# Reading a Minibinder's Interface with RraB

The target is RraB, a ribonuclease E inhibitor from Arthrobacter. Its site is an exposed strand edge, with a helix and neighboring strands alongside. The structures and binding effects described here all come from computation, not laboratory measurement.

The target sequence, possibly a single domain: MTSASDRLASHLSSSVEQLRDRRKQGDHLDVPREVAHDGVFPTKEAALEAGKELMAEGYRTVVSAVNDQFLLEADKTTALDPDTVEQFTKTVFAAVDRNGGEYDGWGADLVDSLPRPLTAGLLFGYKRLFEHG

The starting binder, 80 residues long: SREEIKRIVMDEIQQLINLGWKLESEELDEETGVLVITLRFSPNGEPDENDIDVTIFFNLDEPLSGLSKRVLKRMKKAAQ

Modelled complex:
Amino acid sequence: MTSASDRLASHLSSSVEQLRDRRKQGDHLDVPREVAHDGVFPTKEAALEAGKELMAEGYRTVVSAVNDQFLLEADKTTALDPDTVEQFTKTVFAAVDRNGGEYDGWGADLVDSLPRPLTAGLLFGYKRLFEHG
Amino acid sequence: SREEIKRIVMDEIQQLINLGWKLESEELDEETGVLVITLRFSPNGEPDENDIDVTIFFNLDEPLSGLSKRVLKRMKKAAQ
């Protein structure tokens, strides 16, 4: 029903909105951090193939299987400048979609301008755990 | 070298095994240097439909820090 081009556009829009929210929260977008991407696949073999393709693009990839659900996590250290975010959204979406999966977005820790006090890390860590989607 | 990187990887995998994960397979593609490791955890103590199966890709030809911190933390939490 929805084309791959429409689904990609939706994810690109979501990425832009996340960057806007991060700017409001004081994130230093130019600082590299580990960025985690998620995808859901209909079969283990599809997830493994996407994982292999993304590994060739420099990602660390893991496939988890529980109750016939097959989840891919692809991680890479990058900055969050708009051009980088657009590119990695396109790259990971394409690898996931090409293998029949559903791209489920990306997340990363907030990097503020202050040294990481323990209290600040706890507040942002709990609120910014995007694994729940 | 591949042997040194593999040793580092397998030490990390051993930590997960010590927490109750079972090594189900270890396959190395000699041409690509890609090591594929599958681990399984049975949260109910016996194999059932709630078992967690995790497959991890390692490139033994590139310097890697092993598992990402997020993945490692999740696998440790699942075991405890």

Each substitution is made in the binder's parent sequence, the best design so far.

## 1. Position 59

Asn59, on the binder's third strand, grazes the target's Met55. Would leucine in its place strengthen the grip? No, the predicted grip is far weaker. Leucine also only grazes Met55, so the contacts leave the drop unexplained.

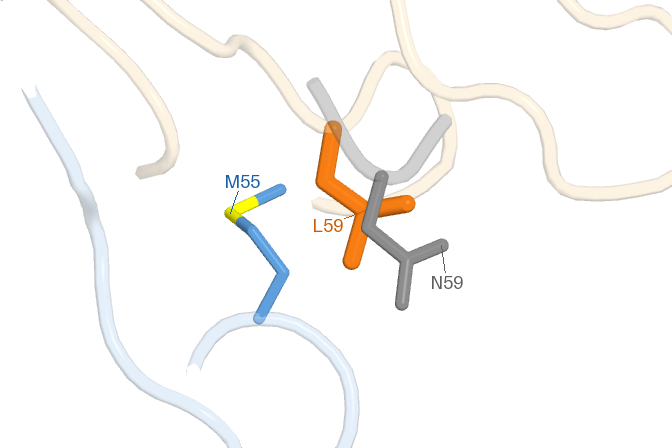
Leucine in place of Asn59 near Met55, with the old side chain gray, the new one orange and the target blue. Only one of the repeated predictions is pictured each time, with dashes for its possible hydrogen bonds; some don't hold up in repeat predictions, and the text doesn't count them.

## 2. Position 52

Ile52, on the same strand, rests against target Val66. Is glutamate in its place a downgrade? No, it is a predicted upgrade and becomes the parent sequence. Glutamate still meets Val66, while the binder's Arg70 gains a hydrogen bond to the target's His37 backbone. The benefit may be indirect.

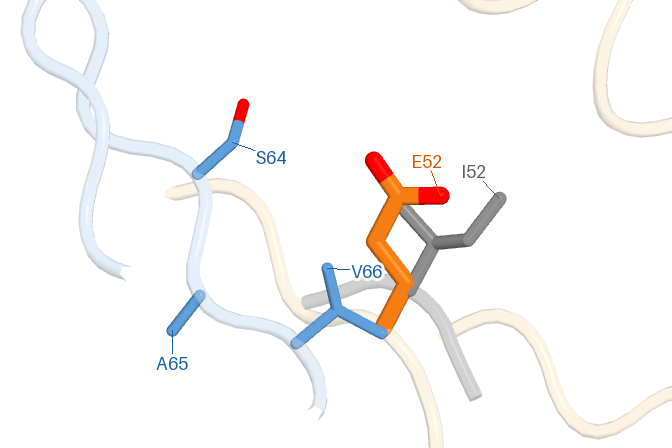
Glutamate in place of Ile52, with target Ser64, Ala65 and Val66.

## 3. Position 70

Arg70, on the binder's second helix, forms salt bridges with target Asp38, Glu73 and Asp75. Does leucine in its place strengthen binding? No, predicted binding gets weaker. Leucine merely brushes the target, and it probably suffers from having no charge to offer this acidic patch.

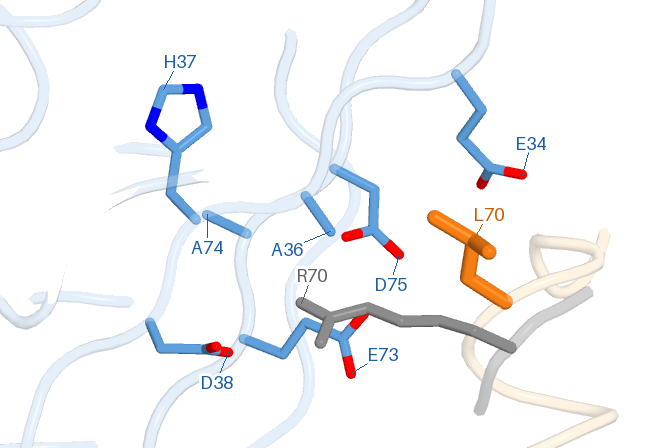
Leucine in place of Arg70, with target residues including Asp38, Glu73 and Asp75.

## 4. Positions 54 and 56

On the third strand, Val54 skims target Val62 through Ser64, and Ile56 lies against Val62. With tyrosine in place of Val54 and tryptophan in place of Ile56, is the variant predicted to bind more strongly? No, it appears to bind much more weakly. Both rings meet Val62, but the binder's second helix loses some contacts. Crowding is plausible, though neither substitution is tested alone.

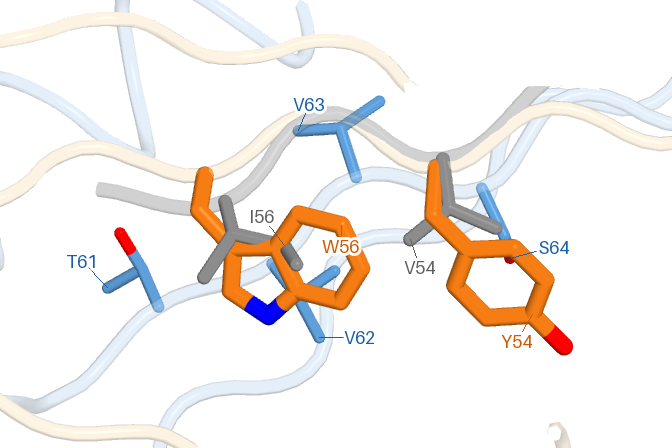
Tyrosine in place of Val54 and tryptophan in place of Ile56, with target Thr61 through Ser64.

## 5. Position 55

Thr55 touches target Leu48 and pairs its backbone with target Val63. If leucine takes its place, which way does predicted binding move? Sharply downward. Leucine keeps the pairing and reaches target Lys44, whose salt bridge with the binder's Asp53 disappears. The larger side chain may disturb that charge pair.

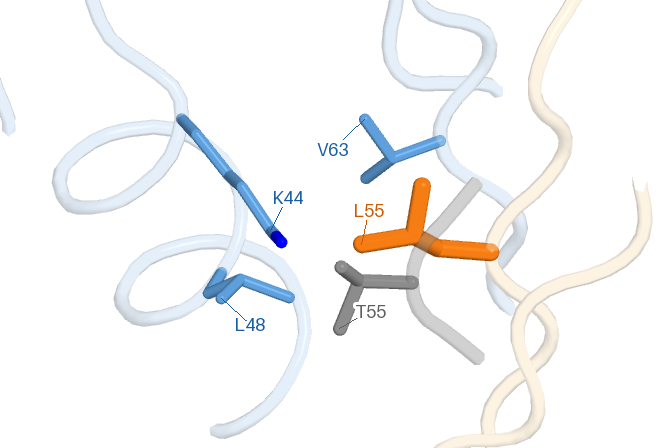
Leucine in place of Thr55, with target Lys44, Leu48 and Val63.

## 6. Position 70

Arg70 engages the target's acidic patch and His37 backbone. Lysine in its place: keep or toss? Toss; predicted binding worsens. Lysine holds only target Glu73, suggesting that arginine's broad, hydrogen-bonding tip matters beyond its charge.

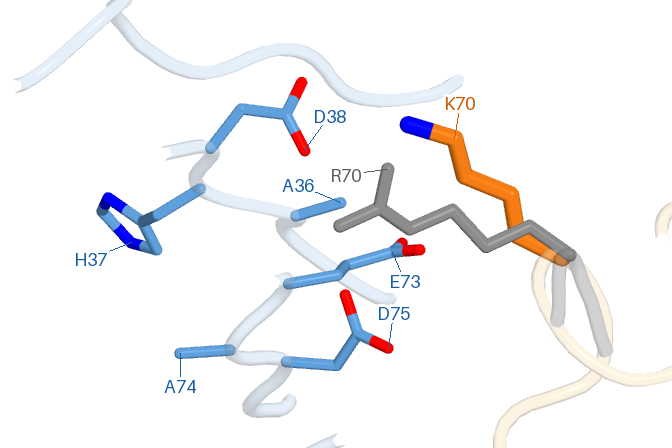
Lysine in place of Arg70, with target residues including His37, Asp38, Glu73 and Asp75.

## 7. Positions 52 and 56

Glu52 and Ile56 sit against target Val66 and Val62, respectively. Would methionine in place of Glu52, with arginine in place of Ile56, strengthen the grip? No, the modelled grip weakens greatly. Both contacts survive, but others fall away. Arginine may suit the nonpolar valine poorly, although the two effects cannot be separated.

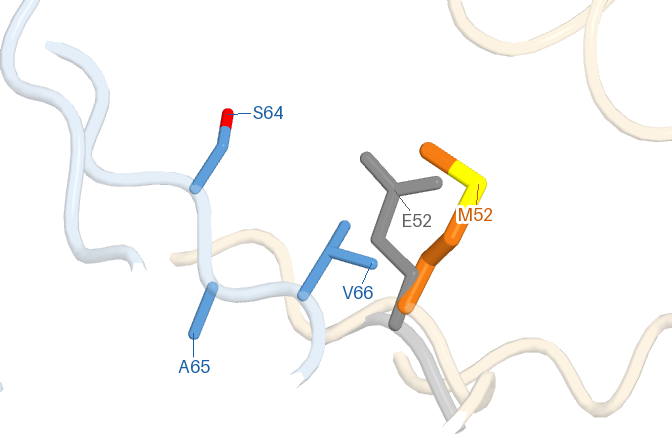
Methionine in place of Glu52, one of this variant's substitutions, with target Ser64, Ala65 and Val66.

## 8. Position 51

Asp51, in a binder loop, makes glancing contact with target Ala65. Should proline in its place count as a downgrade? No, the prediction is essentially a lateral move, and the parent sequence stays. Proline only skims target Ala65 and Val66, so little seems to depend on this side chain.

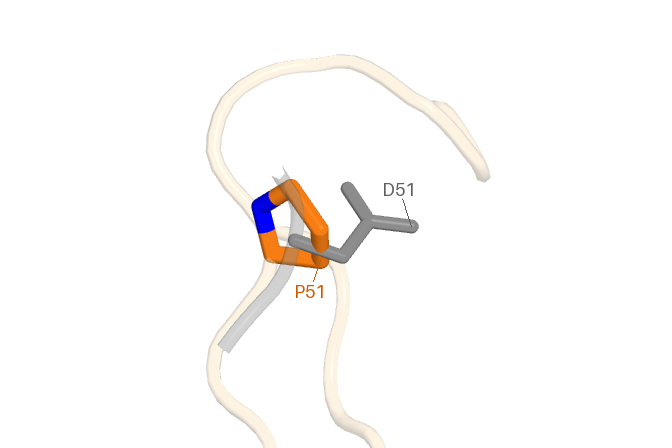
Proline in place of Asp51, with no target residue near enough to draw.

## 9. Position 57

Phe57, on the third strand, nestles among target Leu48, Gly51, Lys52, Met55 and Thr61. Does lysine in its place strengthen binding? No, predicted binding is far weaker. The variant finds no reliable placement on the target, presumably because a flexible, charged chain cannot replace a ring in this largely nonpolar pocket.

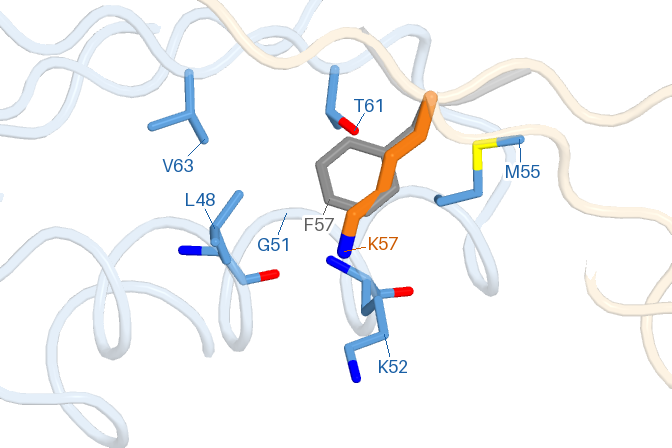
Lysine in place of Phe57, overlaid on the earlier pose, with target residues including Leu48, Lys52 and Met55.

## 10. Position 53

Asp53 forms a salt bridge with target Lys44 and backbone hydrogen bonding with target Ala65. Is alanine in its place predicted to bind more strongly? No, it appears to bind more weakly. The backbone pairing remains, which points to the lost salt bridge as the cost.

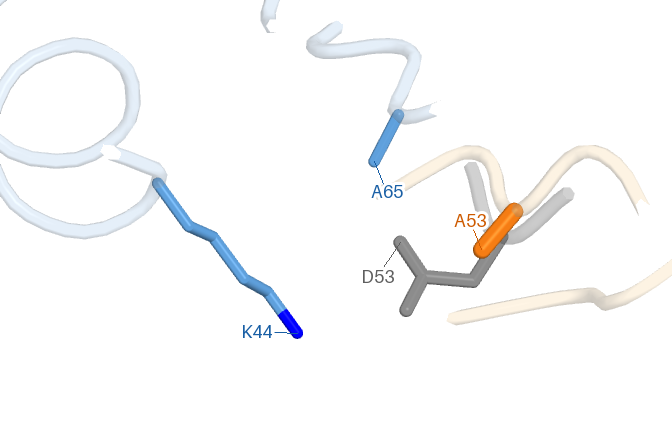
Alanine in place of Asp53, with target Lys44 and Ala65.

## 11. Position 53

Suppose Asp53, the partner of target Lys44, gives way to tryptophan. Where does predicted binding go? Far downward. The ring lies against target Lys44, Ala65 and Phe70, but the salt bridge is gone, as is the contact between binder Glu52 and target Val66. Bulk apparently cannot stand in for charge.

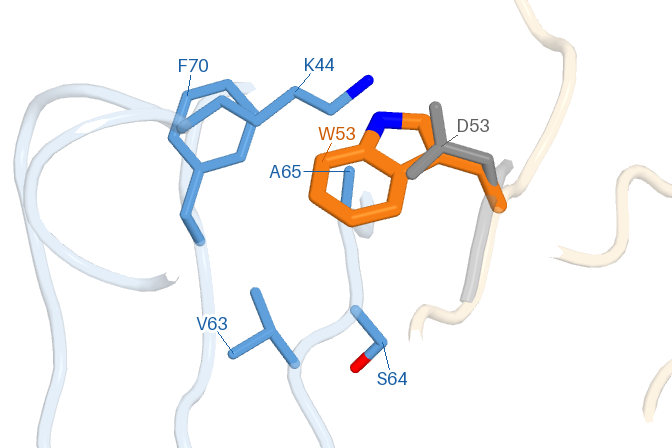
Tryptophan in place of Asp53, with the old binder overlaid on the new pose and target residues including Lys44, Ala65 and Phe70.

## 12. Position 57

Phe57 occupies the pocket by target Leu48 and Met55. Leucine in its place: keep or toss? Toss; computed binding worsens. Leucine retains most pocket contacts, but its side chain no longer lies against target Thr61, and binder Asp53 loses its salt bridge. Being nonpolar is probably insufficient without the ring's shape.

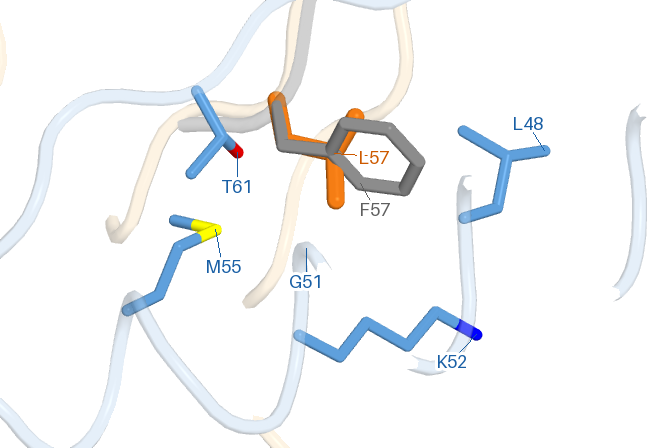
Leucine in place of Phe57, with the old binder overlaid on the new pose and target residues including Leu48, Met55 and Thr61.

## 13. Position 57

Phe57 spans the pocket from target Leu48 to Thr61. Would tyrosine in its place tighten the grip? No, the predicted grip weakens. Tyrosine adds a hydrogen bond to the Leu48 backbone but stops packing against Thr61. Accommodating the hydroxyl may shift the ring unfavorably.

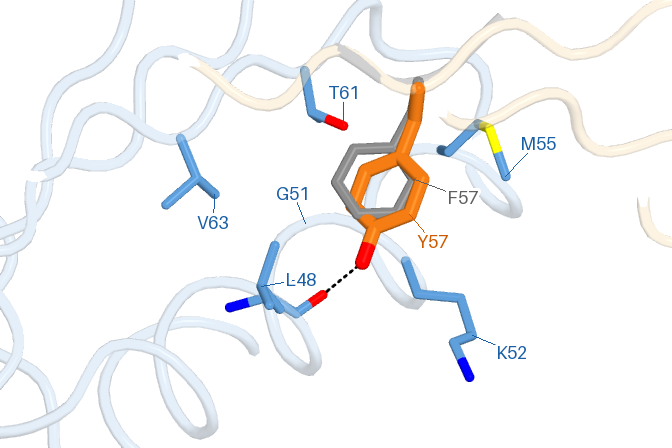
Tyrosine in place of Phe57, with target residues including Leu48, Met55 and Thr61.

## 14. Positions 55 and 57

Thr55 and Phe57 both touch target Leu48 and pair with the target's strand edge. Is phenylalanine in place of Thr55, with isoleucine in place of Phe57, a downgrade? Yes, a large one in the prediction. The new ring reaches target Lys44, whose salt bridge vanishes, while isoleucine loses the backbone pairing with target Thr61. Either substitution could be responsible.

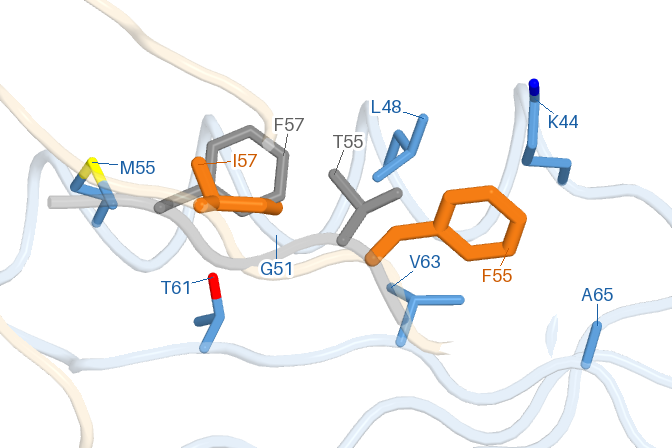
Phenylalanine in place of Thr55 and isoleucine in place of Phe57, with target residues including Lys44, Leu48 and Thr61.

## 15. Position 70

Arg70 reaches target Asp38, Glu73 and Asp75. Does alanine in its place strengthen binding? No, modelled binding gets weaker. Alanine makes no lasting contact with the target, supporting the idea that arginine's polar network contributes.

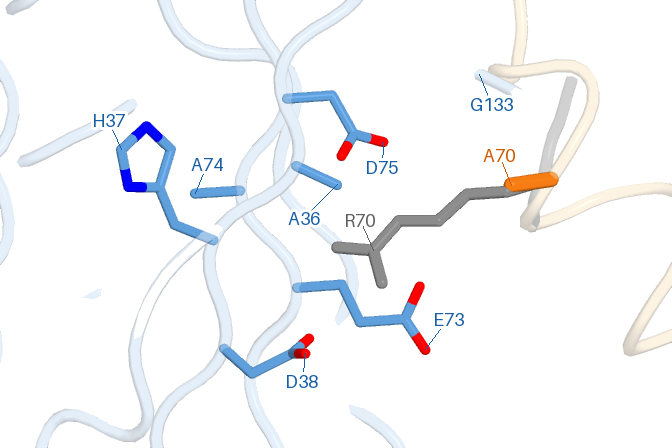
Alanine in place of Arg70, with target residues including Asp38, Glu73 and Asp75.

## 16. Positions 3 and 53

Glu3, on the binder's first helix, has no persistent target contact, while Asp53 pairs with target Lys44. With arginine in place of Glu3 and glutamate in place of Asp53, is binding predicted to be stronger? Yes, and both substitutions enter the parent sequence. Arg3 stays clear of the target, Glu53 keeps the salt bridge, and binder Glu52 gains a hydrogen bond to target Ser64. The longer acid may fit better, but neither substitution can be credited alone.

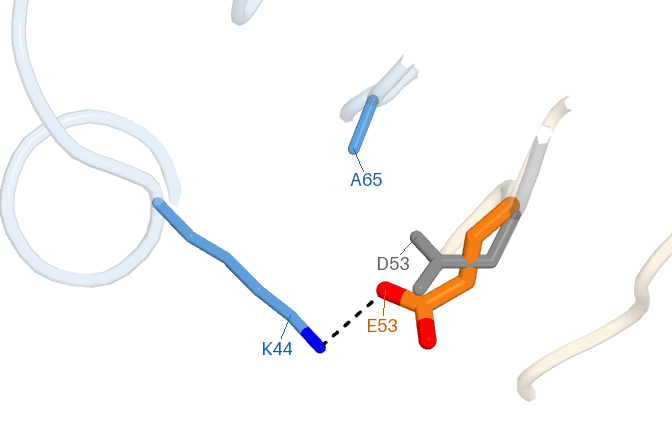
Glutamate in place of Asp53, one of this variant's substitutions, with target Lys44 and Ala65.

## 17. Positions 34 and 52

Val34, on the binder's second strand, leans on target Met55, and Glu52 contacts target Ser64 and Val66. With isoleucine in place of Val34 and lysine in place of Glu52, which way does predicted binding move? Steeply downward. Isoleucine only grazes Met55, and lysine has no consistent partner. Either loss may contribute.

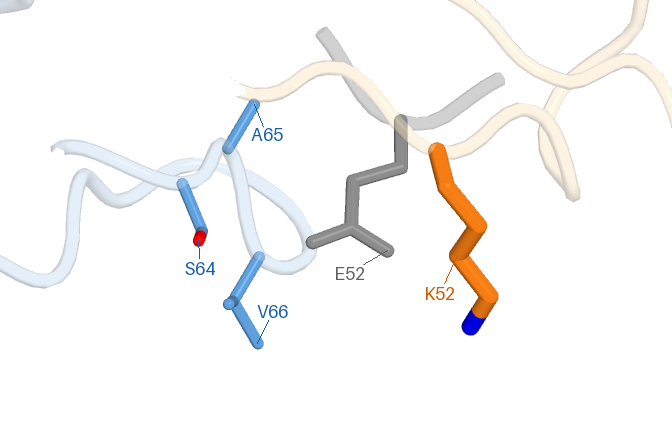
Lysine in place of Glu52, one of this variant's substitutions, with target Ser64, Ala65 and Val66.

## 18. Position 68

Ser68, on the second helix, hydrogen-bonds to target Asp75. Glutamate in its place: keep or toss? Keep; predicted binding improves, making this the parent sequence. Glutamate trades Asp75 for a salt bridge with target Arg60, which binder loop residues Glu62, Pro63 and Ser65 now also engage. This cluster likely outweighs the contacts lost elsewhere.

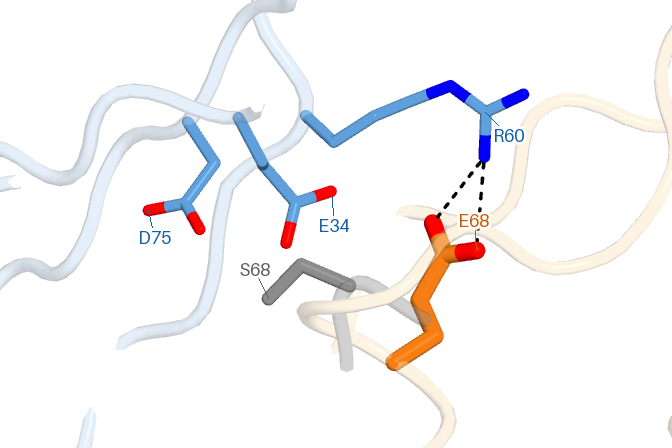
Glutamate in place of Ser68, with target Glu34, Arg60 and Asp75.

## What the predictions favor

The best design overall carries Arg3, Glu52, Glu53 and Glu68: SRREIKRIVMDEIQQLINLGWKLESEELDEETGVLVITLRFSPNGEPDENDEEVTIFFNLDEPLSGLEKRVLKRMKKAAQ

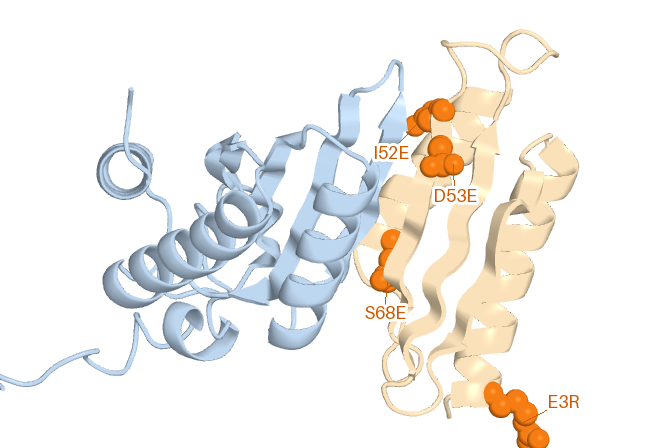
The final complex, with the target pale blue, the binder pale orange and side chains that differ from the start as orange spheres.

This design is predicted to bind far better than the start, with a confidently modelled interface. At its center, binder positions 53, 55 and 57 pair their backbones with target Ala65, Val63 and Thr61. The predictions favor an acid at 53 for target Lys44, compact threonine at 55, and phenylalanine at 57 for the pocket by target Leu48 and Met55.

Around this core, they favor glutamate at 52, asparagine over leucine at 59, glutamate at 68 for target Arg60, and arginine at 70, which finishes paired with target Glu34 and Asp75. Binder Ile56, Leu67 and Val71 cover target Val62, though none is tested alone.

They argue against charge in the phenylalanine pocket, against removing salt-bridge partners, and against bulky additions along the pairing strand, where touching more of the target repeatedly comes with weaker predicted binding.